Mutating a minibinder against a DUF11 domain protein

The target, a DUF11 domain-containing protein from Campylobacterales: MFKKIVMGMSLSFLFLSAQQPVKGISLTKTVFEEKTIWDKIHGAVQKVVPATKVNKNAILIYVNQVTNYSNQTKKNIVIDNPIPKGTVYIPKSARCEGGCQIYYSIDGGKSFKKQEELFVIYGTAKRVPNGSEYSHIKFVFPQLIPYKKVRMAFKSRVK

The starting binder, 64 residues long: DDDDDEEFEEELERLMRQLRELRKAKRRGDARAADDIFKAFMKILDLFERNGKDKLVPYLYIFI

Co-folded model of the target and the binder:
Amino acid sequence: MFKKIVMGMSLSFLFLSAQQPVKGISLTKTVFEEKTIWDKIHGAVQKVVPATKVNKNAILIYVNQVTNYSNQTKKNIVIDNPIPKGTVYIPKSARCEGGCQIYYSIDGGKSFKKQEELFVIYGTAKRVPNGSEYSHIKFVFPQLIPYKKVRMAFKSRVK
Amino acid sequence: DDDDDEEFEEELERLMRQLRELRKAKRRGDARAADDIFKAFMKILDLFERNGKDKLVPYLYIFI
């Protein structure tokens, strides 16, 4: 009845064209907003709601679901996520299931590196990138057995 | 099916208890708590989808 809530009643479906379809693989995107409220007993807590119309500084959670609907194991499934325009990636927020590997780009998708290999060179020093420098997040599933479903997620903040 | 609703409610209660304990662990500085909270949230989403209850997802309350 309300499957569309999990599958995304969000403007982020405007980005579905960023991935080429793979035969037998379904990619579903859902966007939630994380709101912070004050709870008298527990302090600051978060409430997760479907993302509809969001304001500046809203925290968005992007949940992607990949399902293998075929009877064949699929290997090396790559899900490439541009960080949505008008938002800033929240560092250390990317997560995924099922033996997933996560890679990041700070150069517009020209190169991807693991978190621990990702640096900005500044003069004679190097530093960890800030959220605004991330341009893409790539999730790599080495294999996805028949009918398996896996999820991945990351957060951004609306500028 | 009404019989499946009892199993759904029991599993949801279990996952919500797990989230409450993970929130306590996060407040105490457990470095793994954020990852475990993500895993629990994904399990809740899956539970709702498997049981045809996707429309109830927006009423989830997650403590951090």
């Amino acid at each position: 009845m309300f499957k569309k809530i999990v599958m995304g009643m969000s403007l982020s479906f405007l980005f579905l064209s960023a991935q080429q379809p793979v035969k037998g693989i379904s990619l579903t995107k859902t966007v939630f907003e994380e709101k912070t409220i004050w709870d008298k007993i527990h302090g600051a807590v978060q409430k997760v709601v479907p993302a509809t119309k969001v304001n500046k500084n809203a925290i968005l959670i992007y949940v992607n679901q990949v399902t293998n609907y075929s009877n064949q194991t699929k290997k090396n499934i790559v899900i490439d996520n541009p960080i949505p325009k008008g938002t800033v990636y929240i560092p250390k927020s990317a997560r995924c299931e099922g033996g997933c590997q996560i890679y990041y780009s700070i150069d517009g998708g020209k190169s991807f590196k693991k978190q621990e290999e990702l640096f900005v060179i500044y003069g004679t020093a190097k530093r960890v990138p800030n959220g605004s420098e991330y341009s893409h997040i790539k999730f790599v599933f080495p294999q996805l057995i028949p009918y398996k479903k896996v999820r991945m997620a990351f957060k951004s903040r609306v500028k | 099916d009404d019989d499946d609703d009892e199993e759904f409610e029991e599993e949801l209660e279990r996952l919500m208890r797990q989230l409450r304990e993970l929130r306590k662990a996060k407040r105490r500085g457990d470095a793994r708590a954020a990852d475990d909270i993500f895993k629990a949230f994904m399990k809740i989403l899956d539970l709702f989808e498997r049981n045809g209850k996707d429309k109830l997802v927006p009423y989830l309350y997650i403590f951090i």

The site is a stretch of the target's strands plus the loop around its R95. The binder's second helix lies against it, with F38, F41, M42 and L45 providing greasy contacts and D35, D46 and E49 pairing with the target's R95, K149 and R151. Near the binder's C terminus, a short strand runs alongside the target's V45 to V48.

Every structure and binding change here is computed, and none is measured. Each step is compared with the baseline, the best design up to that point.

Step 1 mutates F to E at position 38, F to W at 41 and L to Q at 45, and the binder is predicted to hold the target less strongly. All three were hydrophobic contacts: F38 against the target's R95, C96 and A153, F41 against its V48, and L45 against its F32. The variant has no reliable pose, but burying a charge and an amide on this face is plausibly costly.

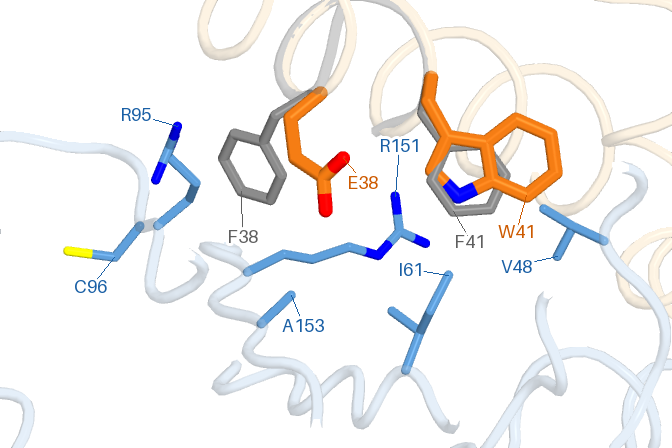
F to E at 38 and F to W at 41, laid onto the earlier pose near the target's V48, R95 and A153, with old side chains gray, new ones orange and target residues blue. Only one of the repeated predictions is pictured each time, with dashes for its possible hydrogen bonds; some don't hold up in repeat predictions, and the text doesn't count them.

Step 2 adds A to L at position 34, K to P at 55 and P to T at 58, which should make about no difference to binding. Position 34 only grazes the target's R95 either way. The pose shifts: P55 settles on the target's F32, while T58 gives up the proline's contact with the target's P50. The binder's L56 also reaches F32 as its L45 leaves, so gains and losses may cancel.

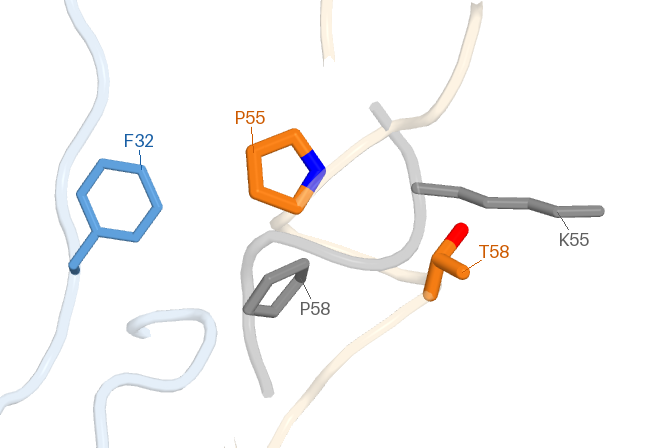
K to P at 55 and P to T at 58 beside the target's F32, with the old binder laid onto the new pose.

Step 3 tests R to A at position 27, F to V at 38 and D to F at 54, and the result is a looser predicted binder. R27 hardly reached the target's H42, and D54 rested on its V6. With no dependable pose to inspect, I suspect position 38, where valine is too short to cover what the ring did.

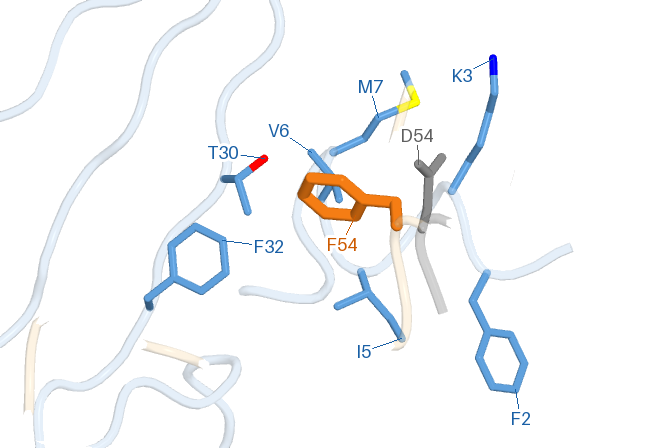
D to F at 54, laid onto the earlier pose near the target's V6, T30 and F32.

With I to K at position 62 and F to M at 63, step 4 is expected to track the baseline closely. The binder's I62 made a backbone hydrogen bond with the target's Q46 and touched its V48, while F63 lay on its V45. Lysine can make the same backbone bond and methionine is still greasy, but the pose is too uncertain to confirm either contact.

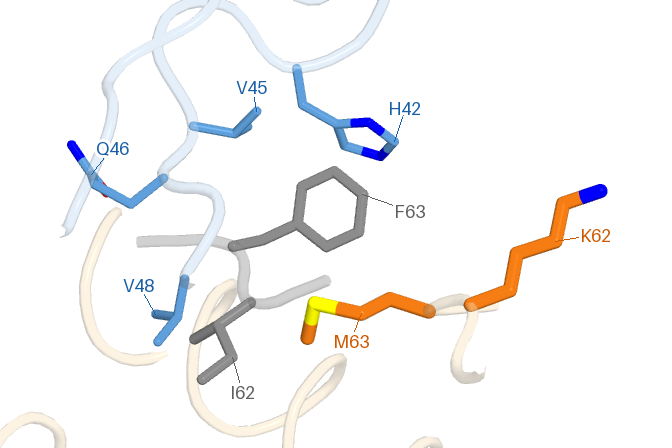
F to M at 63 and I to K at 62, laid onto the earlier pose near the target's V45, Q46 and V48.

Step 5 brings L to I at position 45, E to L at 49 and I to K at 64, and the forecast is weaker binding. No convincing pose emerges. Leucine cannot replace the salt bridges from E49 to the target's K149 and R151, though disturbing L45 on the target's F32, or I64 on its Q46, could matter too.

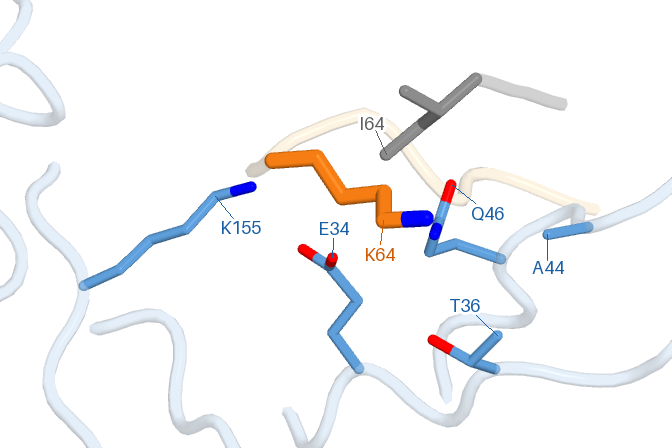
I to K at 64, laid onto the earlier pose near the target's A44, Q46 and K155.

Step 6, R to N at position 27 and D to E at 54, is probably a neutral change in predicted binding. The light touch on the target's H42 and the contact with its V6 both fade, and neither new residue finds a steady partner. Those contacts appear to be dispensable.

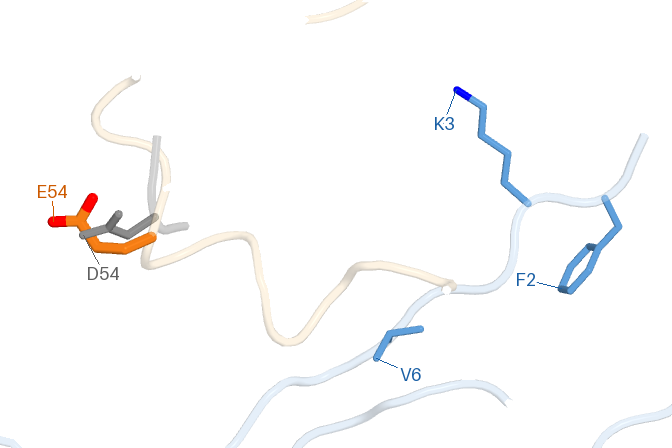
D to E at 54, with the target's F2, K3 and V6.

If the binder takes D to Q at position 35 and M to H at 42, as in step 7, it is predicted to bind less strongly. D35 had a salt bridge with the target's R95, and M42 lay against its V63 and R151, with a backbone hydrogen bond to that arginine. The variant cannot be placed with confidence. Losing the charge or trading a flexible, oily chain for a polar ring could each be responsible.

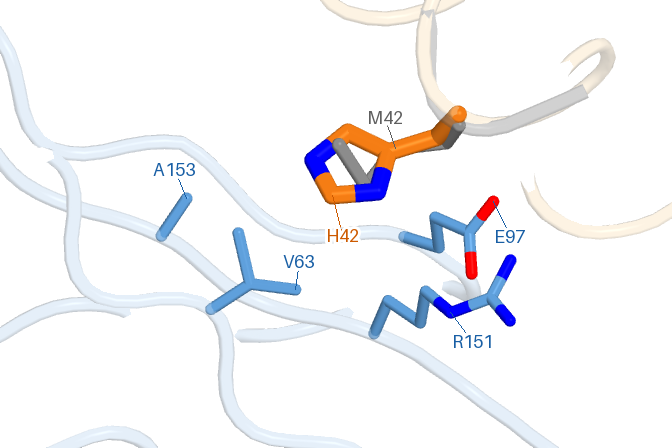
M to H at 42, laid onto the earlier pose near the target's V63, E97 and R151.

Adding M to L at position 42, L to T at 45 and I to L at 62 in step 8 should make binding weaker. These look mild, but they alter the contacts with the target's V63, R151, F32 and V48 all at once, and no trustworthy pose remains. Threonine is small, polar and a poor helix former, making it a plausible contributor.

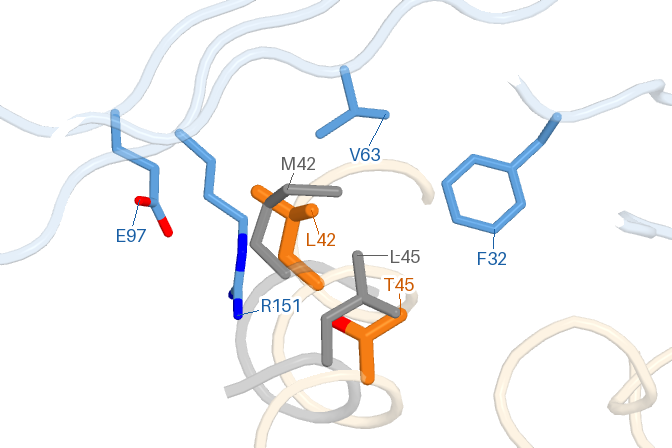
M to L at 42 and L to T at 45, with the target's F32, V63 and R151.

Step 9 evaluates R to M at position 23, L to A at 45 and E to R at 49, giving a looser predicted binder. R23 only brushed the target's H42. The new pose is unresolved, but alanine removes most of the side chain that met the target's F32, and arginine puts a positive charge where E49 paired with the target's K149 and R151. Repulsion seems likely.

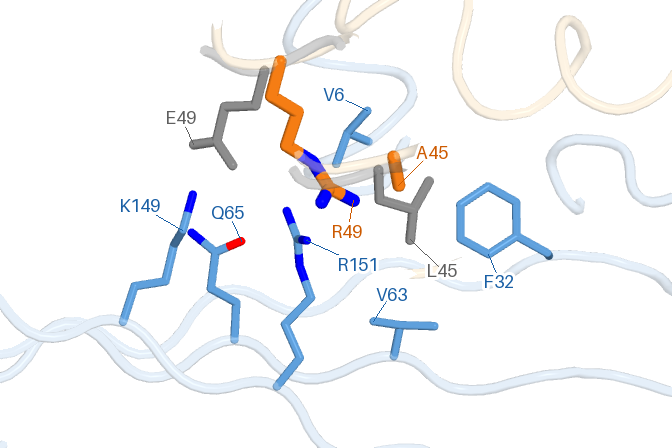
E to R at 49 and L to A at 45, laid onto the earlier pose near the target's F32, K149 and R151.

Carrying L to F at position 45, D to E at 46 and F to H at 63, the step 10 binder is expected to underperform the baseline. The old residues met the target's F32, K149 and V45 respectively, and the new ones have no settled pose. Glutamate keeps the charge, so the trouble may lie in side-chain shape or in the more polar ring at 63.

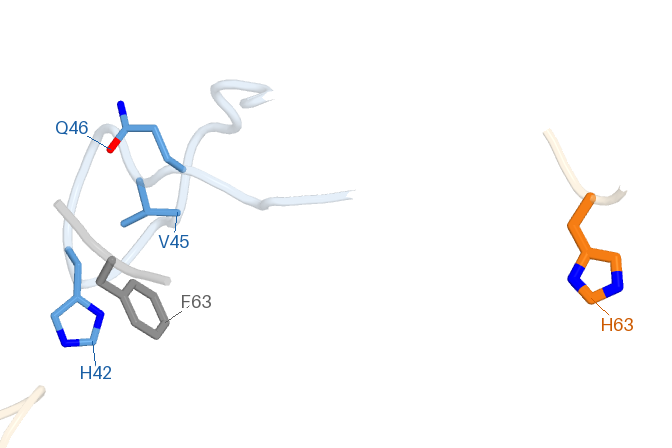
F to H at 63, laid onto the earlier pose near the target's H42, V45 and Q46.

Step 11 changes F to A at position 38 and K to H at 55, and the prediction is that this weakens binding. The pose is again uncertain. K55 scarcely met the target's M1, whereas F38 covered its R95, C96 and A153, so the missing ring is the likelier cause.

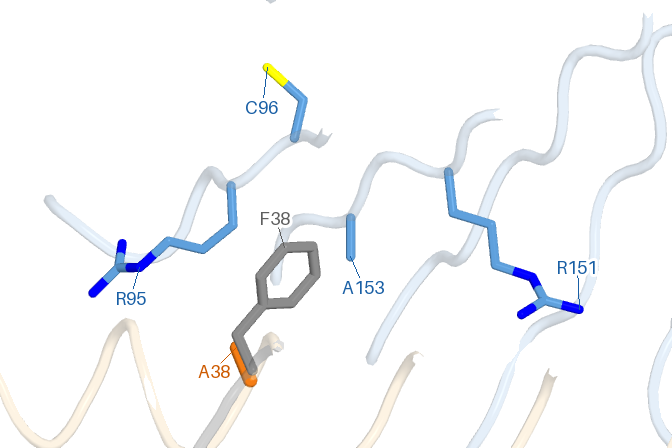
F to A at 38, laid onto the earlier pose near the target's R95, C96 and A153.

Step 12, R to Y at position 23 and K to I at 24, comes out as a far better predicted binder and becomes the baseline. Where R23 skimmed the target's H42, Y23 rests on its Q46 and hydrogen bonds to its E34. Tyrosine suits such a polar surface, offering both a flat ring and a hydroxyl.

The pose shifts too. The binder's K26 gains a salt bridge with the target's E34, although it also nears the like-charged K155, and the binder's L45 moves from the target's F32 to its R151. Position 24 has no steady contact before or after, which points toward the tyrosine, but the two mutations are not tested apart.

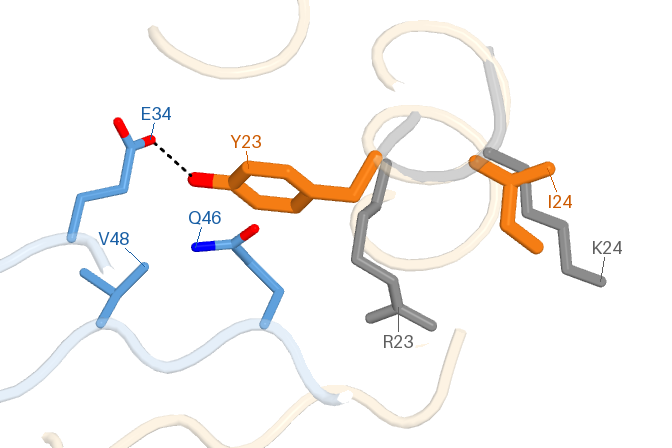
R to Y at 23 and K to I at 24, with the target's E34, Q46 and V48 and the old binder laid onto the new pose.

If this new baseline takes L to M at position 45 and F to L at 63, as in step 13, it is predicted to bind far less strongly. M45 keeps the target's R151 and adds its V63, but the binder's L63 leaves the target's H42 and V45 for K47. The binder's I62 now pairs its backbone with the target's V48, suggesting that the strand has slid out of register. The salt bridge from the binder's K26 goes as well, along with contacts to the target's V49 and P50.

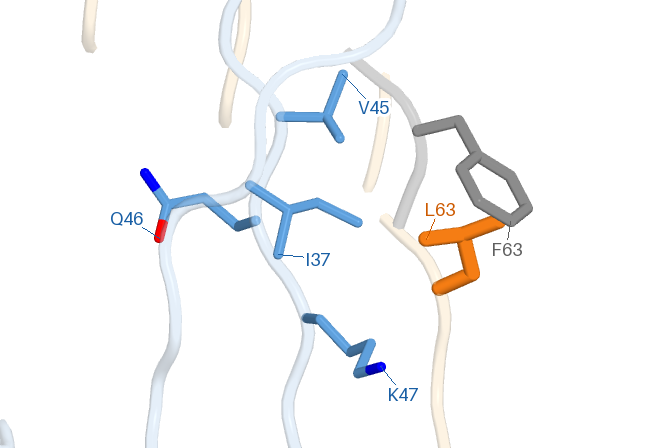
F to L at 63 near the target's V45, Q46 and K47, with the old binder laid onto the new pose.

Adding F to P at position 38 and D to E at 46 in step 14 should make binding much weaker. F38 was covering the target's R95, C96, E97 and A153, and D46 paired with its K149. There is no credible pose, but proline both removes the aromatic ring and tends to break a helix.

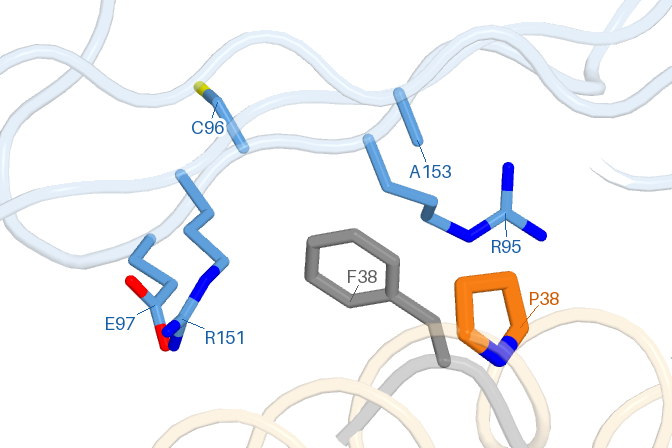
F to P at 38, laid onto the earlier pose near the target's R95, C96, E97 and A153.

Step 15 tries Y to F at position 23 and F to L at 38, and yields a far looser predicted binder. Phenylalanine lacks the hydroxyl that reached the target's E34, and leucine offers less flat surface to its R95 loop. With the pose undetermined the two cannot be separated, though every variant so far that replaces F38 has fallen behind.

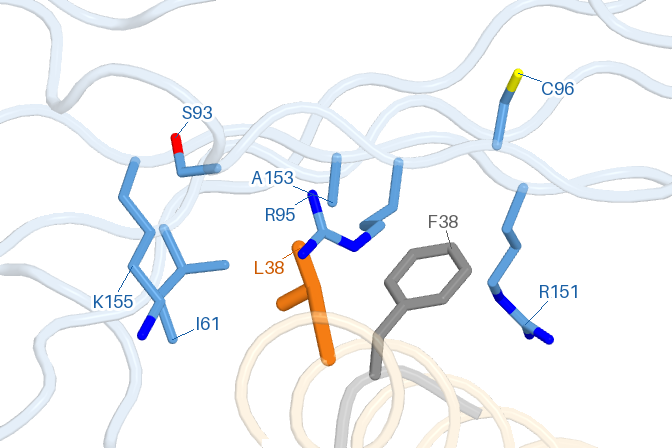
F to L at 38, with the target's R95, C96, R151 and A153.

With K to Y at position 55, P to L at 58 and F to Y at 63, step 16 is expected to outbind the baseline, and it takes over that role. K55 had no steady partner, but Y55 lies on the target's T30 and F32 and hydrogen bonds to its R151. L58 stays on the target's F32, Y63 keeps its H42 and V45, and the binder's L45 returns to F32.

Fuller coverage of that exposed ring is a reasonable explanation, although no single mutation can be credited. The gain comes even though the binder's Y23 and K26 lose their bonds to the target's E34, and its M42 slips off the target's V63.

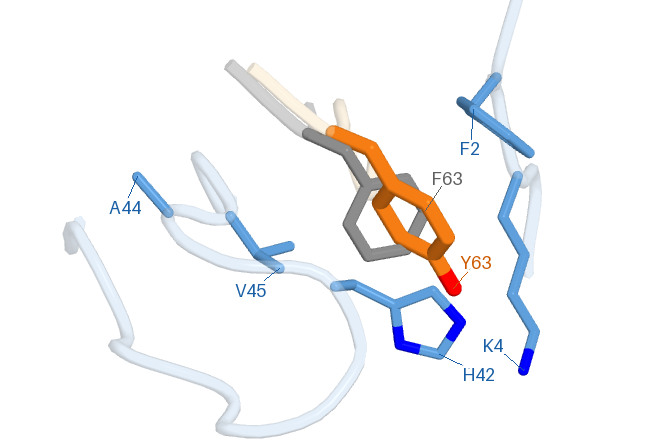
F to Y at 63 near the target's H42, A44 and V45, with the old binder laid onto the new pose.

Step 17 makes A to P at position 31, F to M at 41 and N to E at 51, and the expectation is weaker binding. Positions 31 and 51 have no steady target contact in either form. F41 sat against the target's F32 and V48, while M41 just grazes V48. The binder's Y55 also loses F32, and its E49 loses the target's R151. Regaining the hydrogen bond from Y23 to the target's E34 apparently does not compensate.

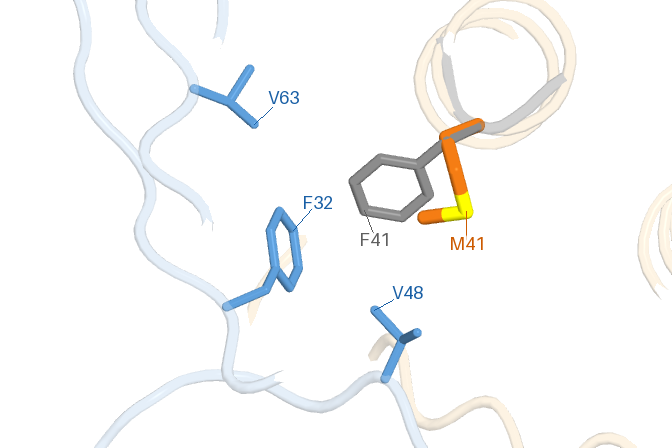
F to M at 41, with the target's F32, V48 and V63.

Step 18, L to A at position 56 and I to V at 62, is likely neutral for predicted binding. Position 56 remains at the fringe of the target's P50, and V62 keeps the backbone hydrogen bond to the target's Q46. That bond needs no particular side chain, and valine is comfortable in a strand.

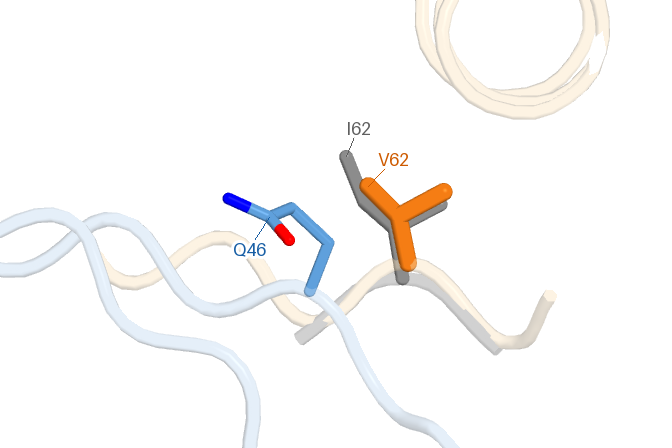
I to V at 62, beside the target's Q46.

If the binder takes Y to K at position 61 and I to V at 62, as in step 19, it is predicted to bind about as strongly. K61 lies on the target's V45 and K47 as the tyrosine did, despite the like charge, and V62 stays paired with the target's Q46. The binder's Y59 trades the target's P50 for a hydrogen bond to K47, and its Y23 finds the target's E34 again, perhaps offsetting any repulsion.

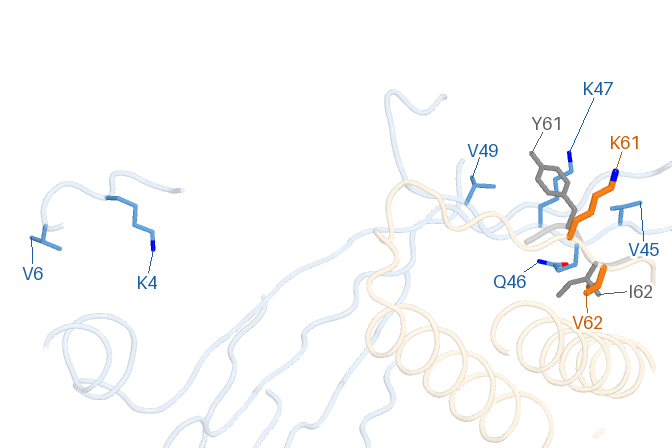
Y to K at 61 and I to V at 62, with the target's V45, Q46 and K47.

The best design is the one from step 16, with a confidently modelled interface and far better predicted binding than the start. It carries R to Y at 23, K to I at 24, K to Y at 55, P to L at 58 and F to Y at 63.

Its sequence: DDDDDEEFEEELERLMRQLRELYIAKRRGDARAADDIFKAFMKILDLFERNGKDYLVLYLYIYI

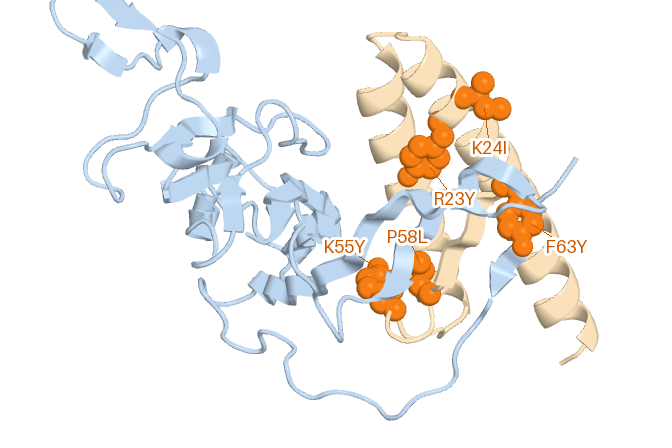
The final complex, with the target pale blue, the binder pale orange and the side chains that differ from the start as orange spheres.

For this target, the predictions favor a hydrophobic helix face flanked by acids. Binder F38 covers the target's R95 loop and A153, while F41, M42 and L45 span its V48, F32, V63 and R151. Every variant that changes one of these four fares worse, though always alongside other mutations. Acids at binder positions 35, 46 and 49 match the target's R95, K149 and R151.

The predictions also favor tyrosine at binder position 23 against the target's Q46, and tyrosine at 55 with leucine at 58 around its F32. The binder's L60, I62 and I64 pair through the backbone with the target's V48, Q46 and A44, and phenylalanine or tyrosine at 63 sits well on its H42 and V45. Binder positions 27, 54, 56, 61 and 62 tolerate at least some change. The things to avoid are shrinking the rings at 38 and 41, putting polar residues or proline on the helix face, removing or reversing its acidic charges, and shifting the strand's register.